The target was a DUF6484 domain-containing protein from the Burkholderia cepacia complex, or possibly a single domain of it. Its binding site combined an N-terminal helix with several strands and loops, presenting a mixture of nonpolar, polar and charged groups.

Target sequence: MGVAEHIAALSAQSDQRTAELVLGTIVKVESNHGVWIDYADNPYRTPLVAICTTSVATVDVGREVVLAFVQGDPGRPVLMGLLRRHGAKNQVESEAGVHAAMPAPDTATAPETSHVCFEAVETMTLKCGRASLTLNKDGRVIVRGTNVATYADGTLRLRGAVVELN

Starting minibinder, 88 residues: SNWLKELQEGMRKLYELFMNKPGFSEETLRLAEKYYKAFLAAEDYVDFKEYLEKELESSSNIDIKNFLIQMIYLTEEALEEKKEEEAQ

The predicted pose of the binder on its target:
Amino acid sequence: MGVAEHIAALSAQSDQRTAELVLGTIVKVESNHGVWIDYADNPYRTPLVAICTTSVATVDVGREVVLAFVQGDPGRPVLMGLLRRHGAKNQVESEAGVHAAMPAPDTATAPETSHVCFEAVETMTLKCGRASLTLNKDGRVIVRGTNVATYADGTLRLRGAVVELN
Amino acid sequence: SNWLKELQEGMRKLYELFMNKPGFSEETLRLAEKYYKAFLAAEDYVDFKEYLEKELESSSNIDIKNFLIQMIYLTEEALEEKKEEEAQ
């Protein structure tokens, strides 16, 4: 596809807006804290720099991530979180005086890797009491808590087609 | 040359697409215009690509970073097209 045809294809897609979450991959992490991501059917045909809501390190390159898009614009990705790799579970059962006979349900892990993966078909929820983060298959992301704080050592940027405060 | 005409058209469309997006700050629009004017003034596209790469590394504006990435991509594609035309 030539350069002009590439741009025309991007123009044809720019009229669609969505708030859905898309699964992507971290391609590289730069020293200026640039986090490059890519995702299937990316109309820009090159990795993009994502706005990050969480810390990302060089060891995270290759990890799957949850992406949201500012104003539904496929060229304005937001990295919402890293996905857990399936098969990161490592469970040991032993009767010879080893740890508890039953690990805690749902939180029992033996992390021998630098990555932990959680995967769900319909809804993914991280919850502690009244605080939660929920991802839905239909692309909604909900953060709920009695107090919510977001801190950045550098820039914290929020952009949406509509941004409501109070 | 064909590669240059395509690059010029691609850059113009990229710039128009970017400038027509809603919600960009005046600074973001000013920076995009700065880089498009730099393209229009460029005579050596290898040097221009290196300039954009330095600007990409130093930018703290995510929207501008992605604009620069697209400009670099177009310039790279055009330089490859140039090599193919010169090899014939």
């Amino acid at each position: 596809m030539g350069v002009a045809e590439h741009i025309a294809a991007l123009s044809a897609q720019s009229d669609q807006r969505t708030a859905e979450l898309v699964l992507g991959t971290i391609v590289k992490v730069e020293s200026n804290h640039g986090v490059w991501i890519d995702y299937a059917d990316n109309p820009y045909r090159t990795p993009l720099v994502a706005i990050c809501t969480t810390s990302v390190a060089t060891v995270d390159v290759g990890r799957e991530v949850v992406l949201a898009f500012v104003q539904g614009d496929p060229g304005r990705p937001v990295l919402m979180g890293l996905l857990r790799r399936h098969g990161a579970k490592n469970q040991v059962e032993s009767e010879a005086g080893v740890h508890a006979a039953m690990p805690a349900p749902d939180t029992a892990t033996a992390p021998e890797t630098s990555h932990v993966c959680f995967e769900a078909v319909e809804t993914m929820t991280l919850k502690c009491g009244r605080a939660s983060l929920t991802l839905n298959k239909d692309g909604r992301v909900i953060v709920r808590g009695t107090n919510v704080a977001t801190y950045a050592d550098g820039t914290l940027r929020l952009r949406g087609a509509v941004v409501e405060l109070n | 040359s064909n590669w240059l005409k395509e690059l010029q058209e691609g850059m113009r469309k990229l710039y128009e697409l970017f400038m027509n997006k809603p919600g960009f700050s005046e600074e973001t629009l000013r920076l995009a215009e700065k880089y498009y004017k730099a393209f229009l003034a460029a005579e050596d596209y290898v040097d221009f690509k290196e300039y954009l790469e330095k600007e990409l590394e130093s930018s703290s504006n995510i929207d501008i970073k992605n604009f620069l990435i697209q400009m670099i991509y177009l310039t790279e594609e055009a330089l490859e097209e140039k090599k193919e035309e010169e090899a014939q």

All structures and outcomes were computed rather than measured, with effects on binding inferred from scored models of the complex. Each trial mutated the working design, the best binder up to that point, and was compared with it.

## Trial 1: E9R+E57K

E9R+E57K was favored by the calculation and became the working design. Binder R9, like the glutamate before it, only grazed target A4, while position 57 lost its backbone hydrogen bond to target N32. Elsewhere, binder I62 and L74 gained packing against target A50 and H6, respectively, and binder Q70 gained a hydrogen bond to the backbone of target Y44. The benefit may have been indirect, and neither mutation could be credited alone.

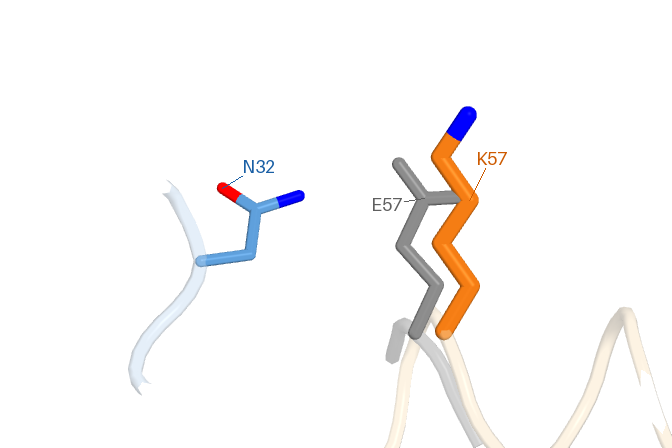
E57K beside target N32, with the old side chain gray, the new one orange and the target blue. Dashes in these pictures mark polar contacts in a single prediction; the text goes by what most predictions agree on, which may be fewer bonds.

## Trial 2: L14F

L14F gave a predicted gain and was carried forward. In binder helix 1, leucine had lightly touched target L10, whereas phenylalanine reached both I7 and L10. The contacts remained light, but the larger ring probably covered this nonpolar face of the target helix better.

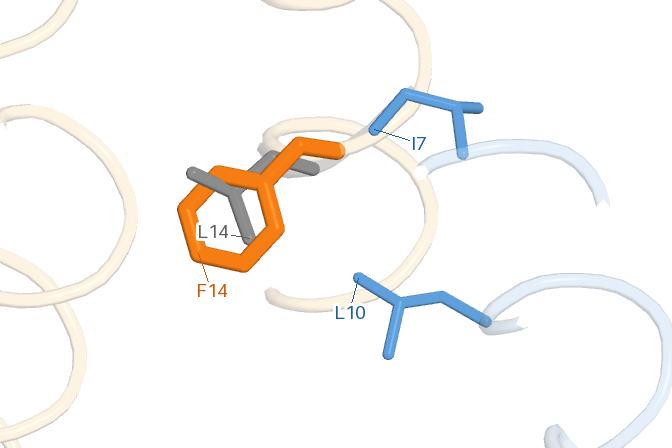
L14F with target I7 and L10.

## Trial 3: L56Q+Y73N

L56Q+Y73N was inferior by the score. Binder Q56 still lay against target W36, though with a polar amide in place of hydrocarbon. Binder N73 kept the tyrosine's contact with target T46 but lost H6, which binder E77 now engaged, and binder Q70 lost its hydrogen bond to target T46. Reduced nonpolar coverage at either mutated position could have been responsible.

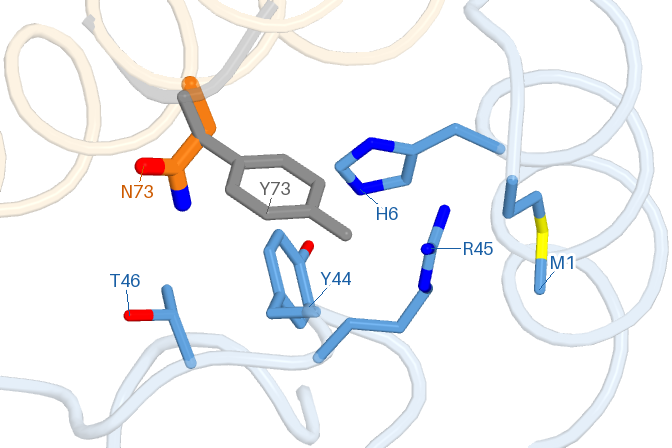
Y73N with target M1, H6, Y44, R45 and T46.

## Trial 4: L74I

L74I left the prediction essentially unchanged and was not kept. From binder helix 4, both isomers rested against target V3, H6 and I7, suggesting that this patch tolerated either branching pattern. A new hydrogen bond from binder E81 to the backbone of target V3 brought no evident advantage.

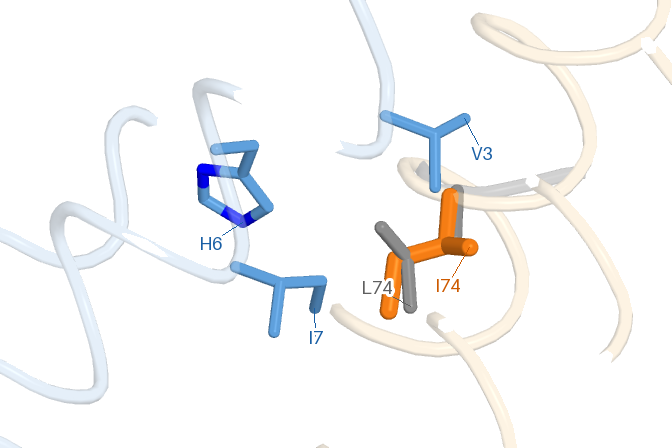
L74I with target V3, H6 and I7.

## Trial 5: E6R+K57Y

E6R+K57Y scored level with the working design, which stayed in place. Binder position 6 remained marginal, brushing target V3 but no longer A4. Binder Y57 settled against target H33, whereas lysine had skimmed N32, and binder E81 again bonded to the target backbone. The added contacts yielded no net benefit.

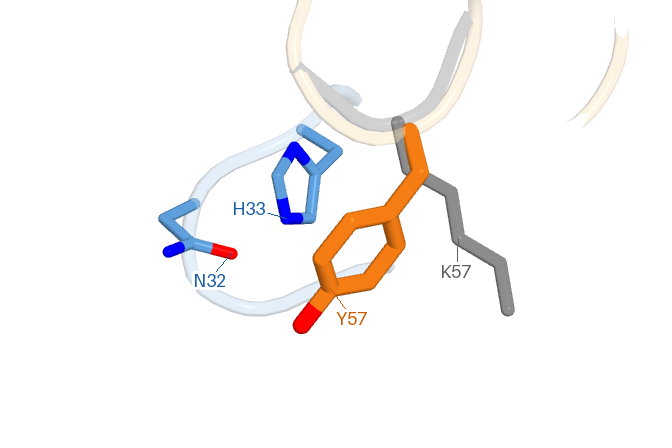
K57Y with target N32 and H33.

## Trial 6: P22L

P22L was predicted to impair binding. This binder loop residue kept faint contacts with target Q71 and R76 and lost one with R17. So small a change hardly explained the result; proline's rigid ring may have helped to shape the loop.

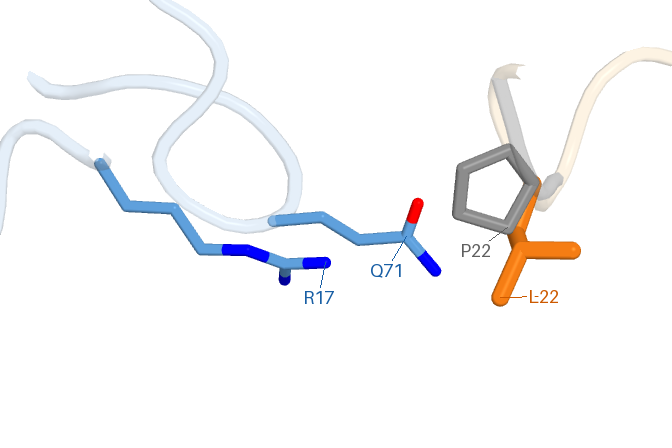
P22L with target R17 and Q71.

## Trial 7: G10M+D63E

G10M+D63E was disfavored by the calculation. Binder M10 packed against target V3 and I7, which glycine had scarcely reached, and binder E63 preserved the salt bridge to target R76. However, binder Q70 lost its hydrogen bonds to target Y44 and T46, and binder L74 lost target H6. Added bulk at either site may have displaced helix 4.

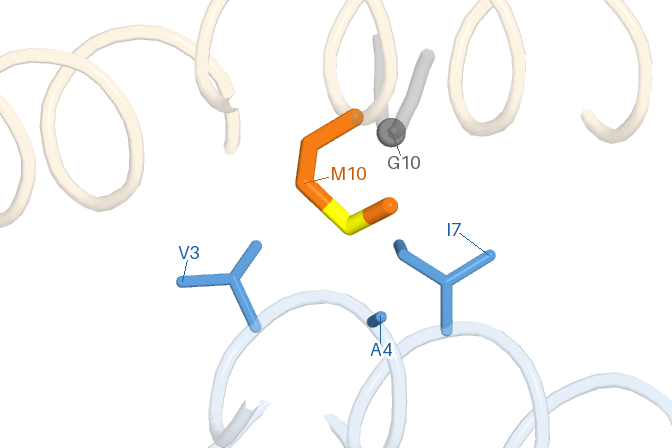
G10M with target V3, A4 and I7.

## Trial 8: F14I

F14I produced a predicted loss. Like the original leucine in trial 2, isoleucine grazed target L10 without reaching I7. Binder L74 also lost its packing against target I7, although binder E81 bonded to the backbone of target V3. The aromatic ring appeared to suit this surface better than either aliphatic side chain.

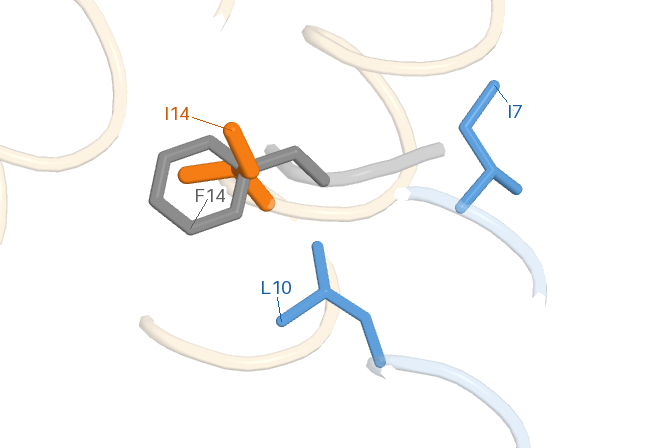
F14I with target I7 and L10.

## Trial 9: E6Q+F14A

E6Q+F14A scored as inferior to the working design. Binder Q6 made closer contact with target V3, but binder A14 had no persistent partner. Binder L74 lost target I7, and binder Q70 lost its bonds to target Y44 and T46. Removal of the ring was a plausible cause, given trial 8, though it was not isolated here.

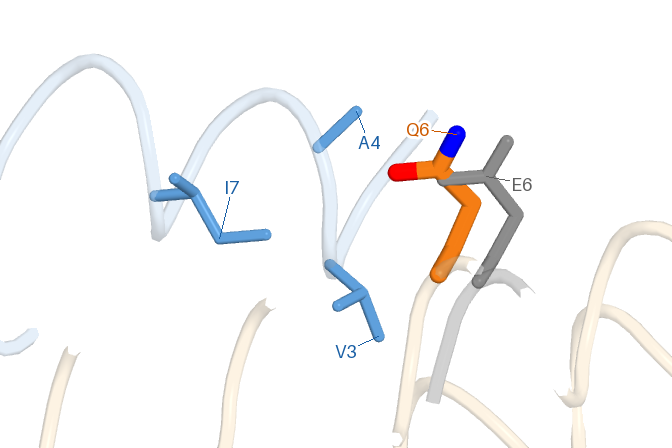
E6Q with target V3, A4 and I7.

## Trial 10: K65M

K65M was neutral in the calculation, so lysine stayed. Methionine retained the packing against target V49 and added H33. This suggested that the hydrocarbon portion of binder K65 mattered more than its charge.

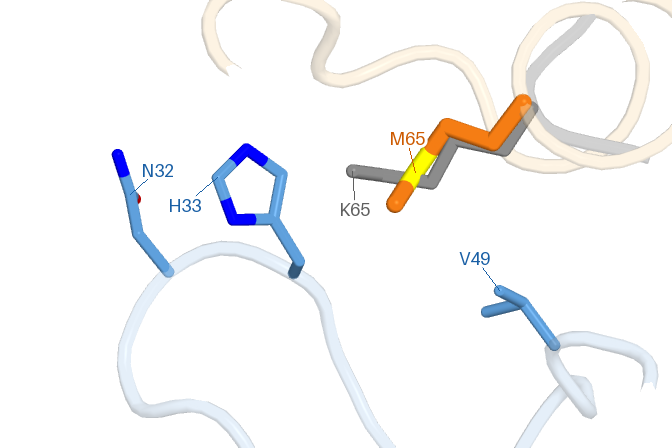
K65M with target N32, H33 and V49.

## Trial 11: K21V+Q70L

K21V+Q70L caused a large predicted loss, and the binder could no longer be placed reliably on the target. Binder K21 had formed a salt bridge with target D73 and a hydrogen bond with Y44. Binder Q70 had hydrogen-bonded to target H6, T46 and the Y44 backbone. Nonpolar side chains cannot supply these bonds, which probably explained the outcome, although each mutation's share was unknown.

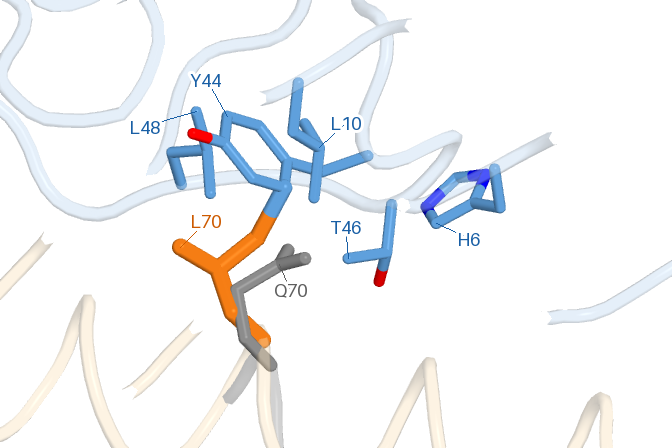
Q70L with target H6, L10, Y44, T46 and L48.

## Trial 12: K13H+E77D

With K13H+E77D, binding was predicted to weaken. Binder H13 lay against target I7, as lysine had. Binder D77 packed against target V3, whereas glutamate had only skirted M1, G2 and V3. These contacts offered no clear explanation.

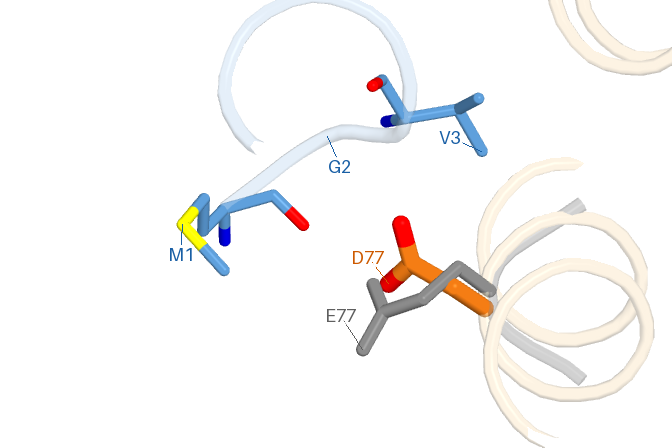
E77D with target M1, G2 and V3.

## Trial 13: F24A+E77D

F24A+E77D was disfavored. The ring of binder F24 had rested against target R76, an arrangement that can provide cation–π attraction, but neither new residue held a lasting target contact. Losing the ring may have been costly, though E77D was common to this loss and the previous one and could also have contributed.

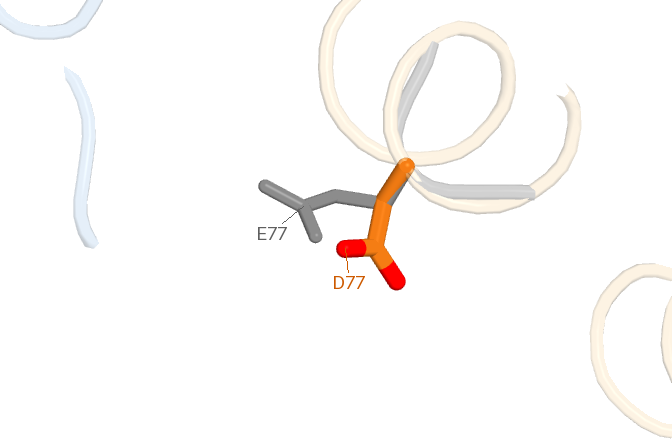
E77D, with the old binder laid onto the new pose and no target residue near enough to be drawn.

## Trial 14: D63Y+L74N

D63Y+L74N was far inferior by the score. Binder Y63 packed against target I51 and R76 but gave up the salt bridge. Binder N74 retained target V3 while losing H6 and I7. New contacts from binder F14 and P22 did not compensate. The broken charge pair, the polar amide on a largely nonpolar patch, or both probably accounted for the loss.

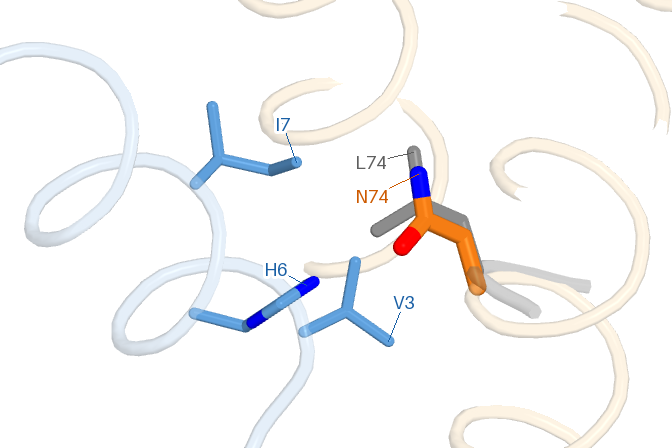
L74N with target V3, H6 and I7.

## Trial 15: K57M

K57M made no appreciable difference to the prediction and was set aside. A glancing contact with target N32 gave way to one with E30, and the bond from binder E81 to target V3 reappeared. Binder position 57 seemed not to require a positive charge.

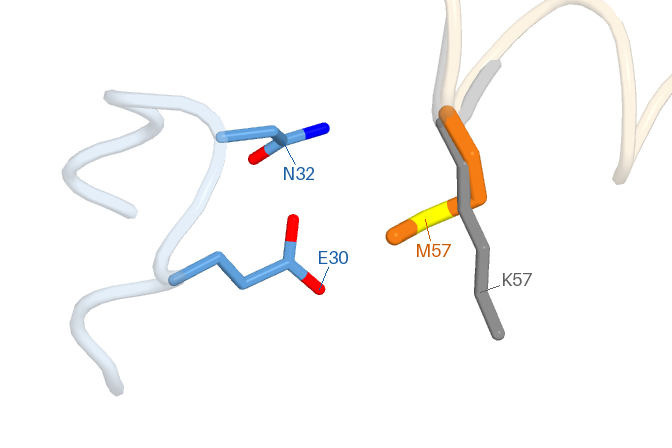
K57M with target E30 and N32.

## Trial 16: N66F

N66F was strongly disfavored by the calculation, which found no dependable binding arrangement. Binder N66 had nestled against target L48 and V49 and hydrogen-bonded to the V49 backbone. A small amide is well suited to pairing with a strand's exposed backbone. Phenylalanine could not make that bond and was probably too bulky for the space.

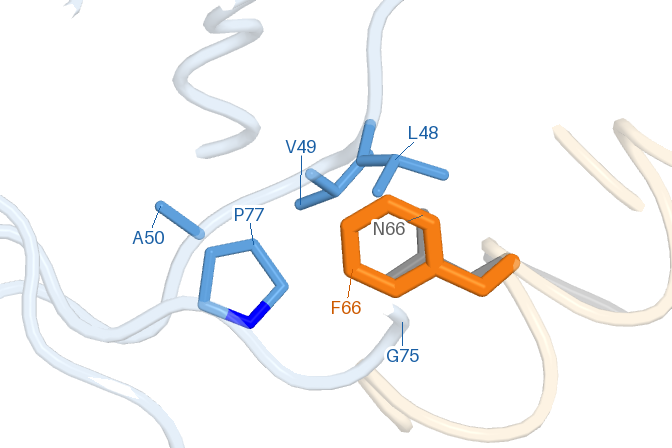
N66F laid onto the earlier design's pose, with target L48, V49, A50, G75 and P77.

## Trial 17: K65A

K65A brought a predicted loss. Alanine barely reached target H33 and V49, giving up lysine's packing on the latter, and new contacts between binder L56 and target H33 did not make up the difference. Together with the neutral K65M, this pointed to a need for side-chain length.

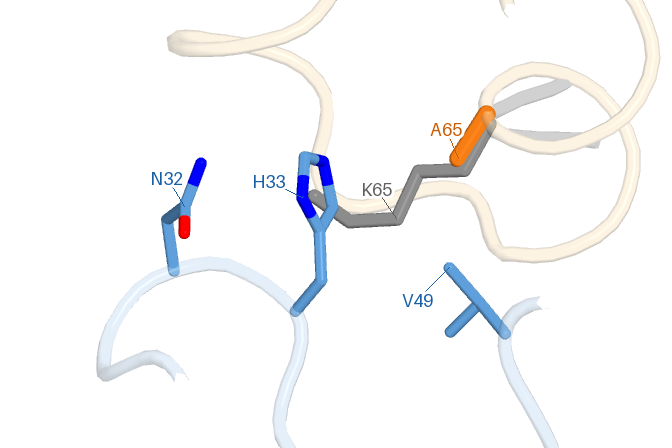
K65A with target N32, H33 and V49.

## Trial 18: E77L

E77L was predicted to improve binding and was kept. Glutamate had hovered at the edge of target M1, G2 and V3, whereas leucine packed against V3. Matching one aliphatic side chain with another apparently outweighed the lost contact between binder L74 and target H6. Aspartate had also reached that valine in trial 12, so nonpolar character probably counted for more than contact alone.

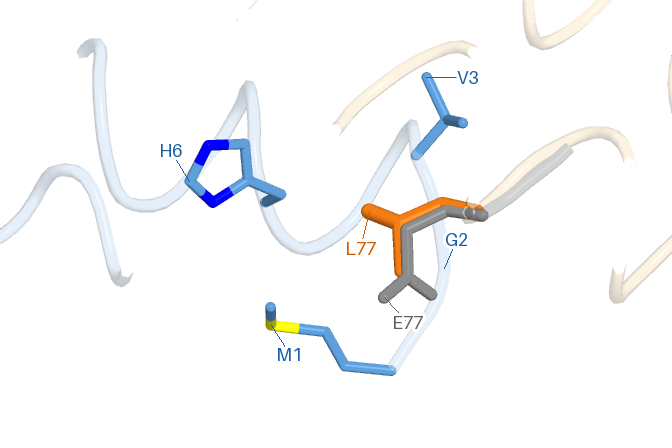
E77L with target M1, G2, V3 and H6.

## The final design and the target's preferences

The best design of the series carried E9R+L14F+E57K+E77L. It was far superior to the start by the score, and its interface was predicted with confidence.

Final sequence: SNWLKELQRGMRKFYELFMNKPGFSEETLRLAEKYYKAFLAAEDYVDFKEYLEKELKSSSNIDIKNFLIQMIYLTELALEEKKEEEAQ

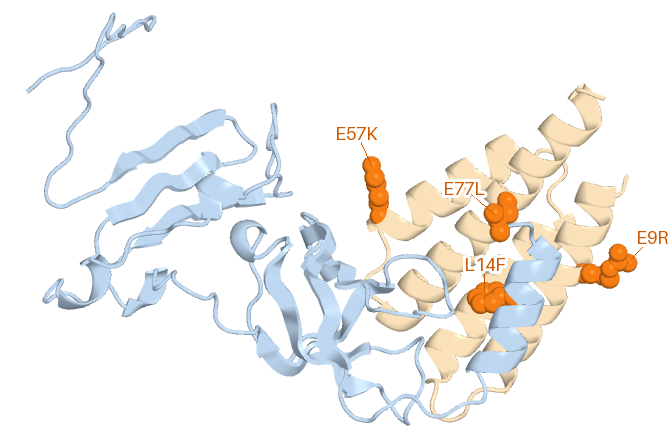
The final complex, with the target pale blue, the binder pale orange and side chains that differ from the start as orange spheres.

The predictions favored a binder whose helix 4 carried most of the interface, with polar side chains at its center. The clearest case was the small amide of binder N66, bonded to the backbone of target V49. Paired mutations also supported keeping the amide of binder Q70 for target H6, Y44 and T46, a positive K21 opposite target D73, and an acidic D63 and aromatic F24 beside target R76.

Around this center, the predictions favored nonpolar coverage. Against the target helix, that meant an aromatic ring at binder position 14, leucine or isoleucine at 74, and leucine at 77. Target V49 was best served by a long side chain at binder position 65, and the best design retained binder L56 against target W36 and binder Y73 against target H6, R45 and T46. Binder position 57 was comparatively tolerant. The changes to avoid, by these calculations, were replacing central hydrogen-bonding or charged groups with hydrophobic ones, shrinking the packing residues or making them polar, and exchanging the loop proline for leucine.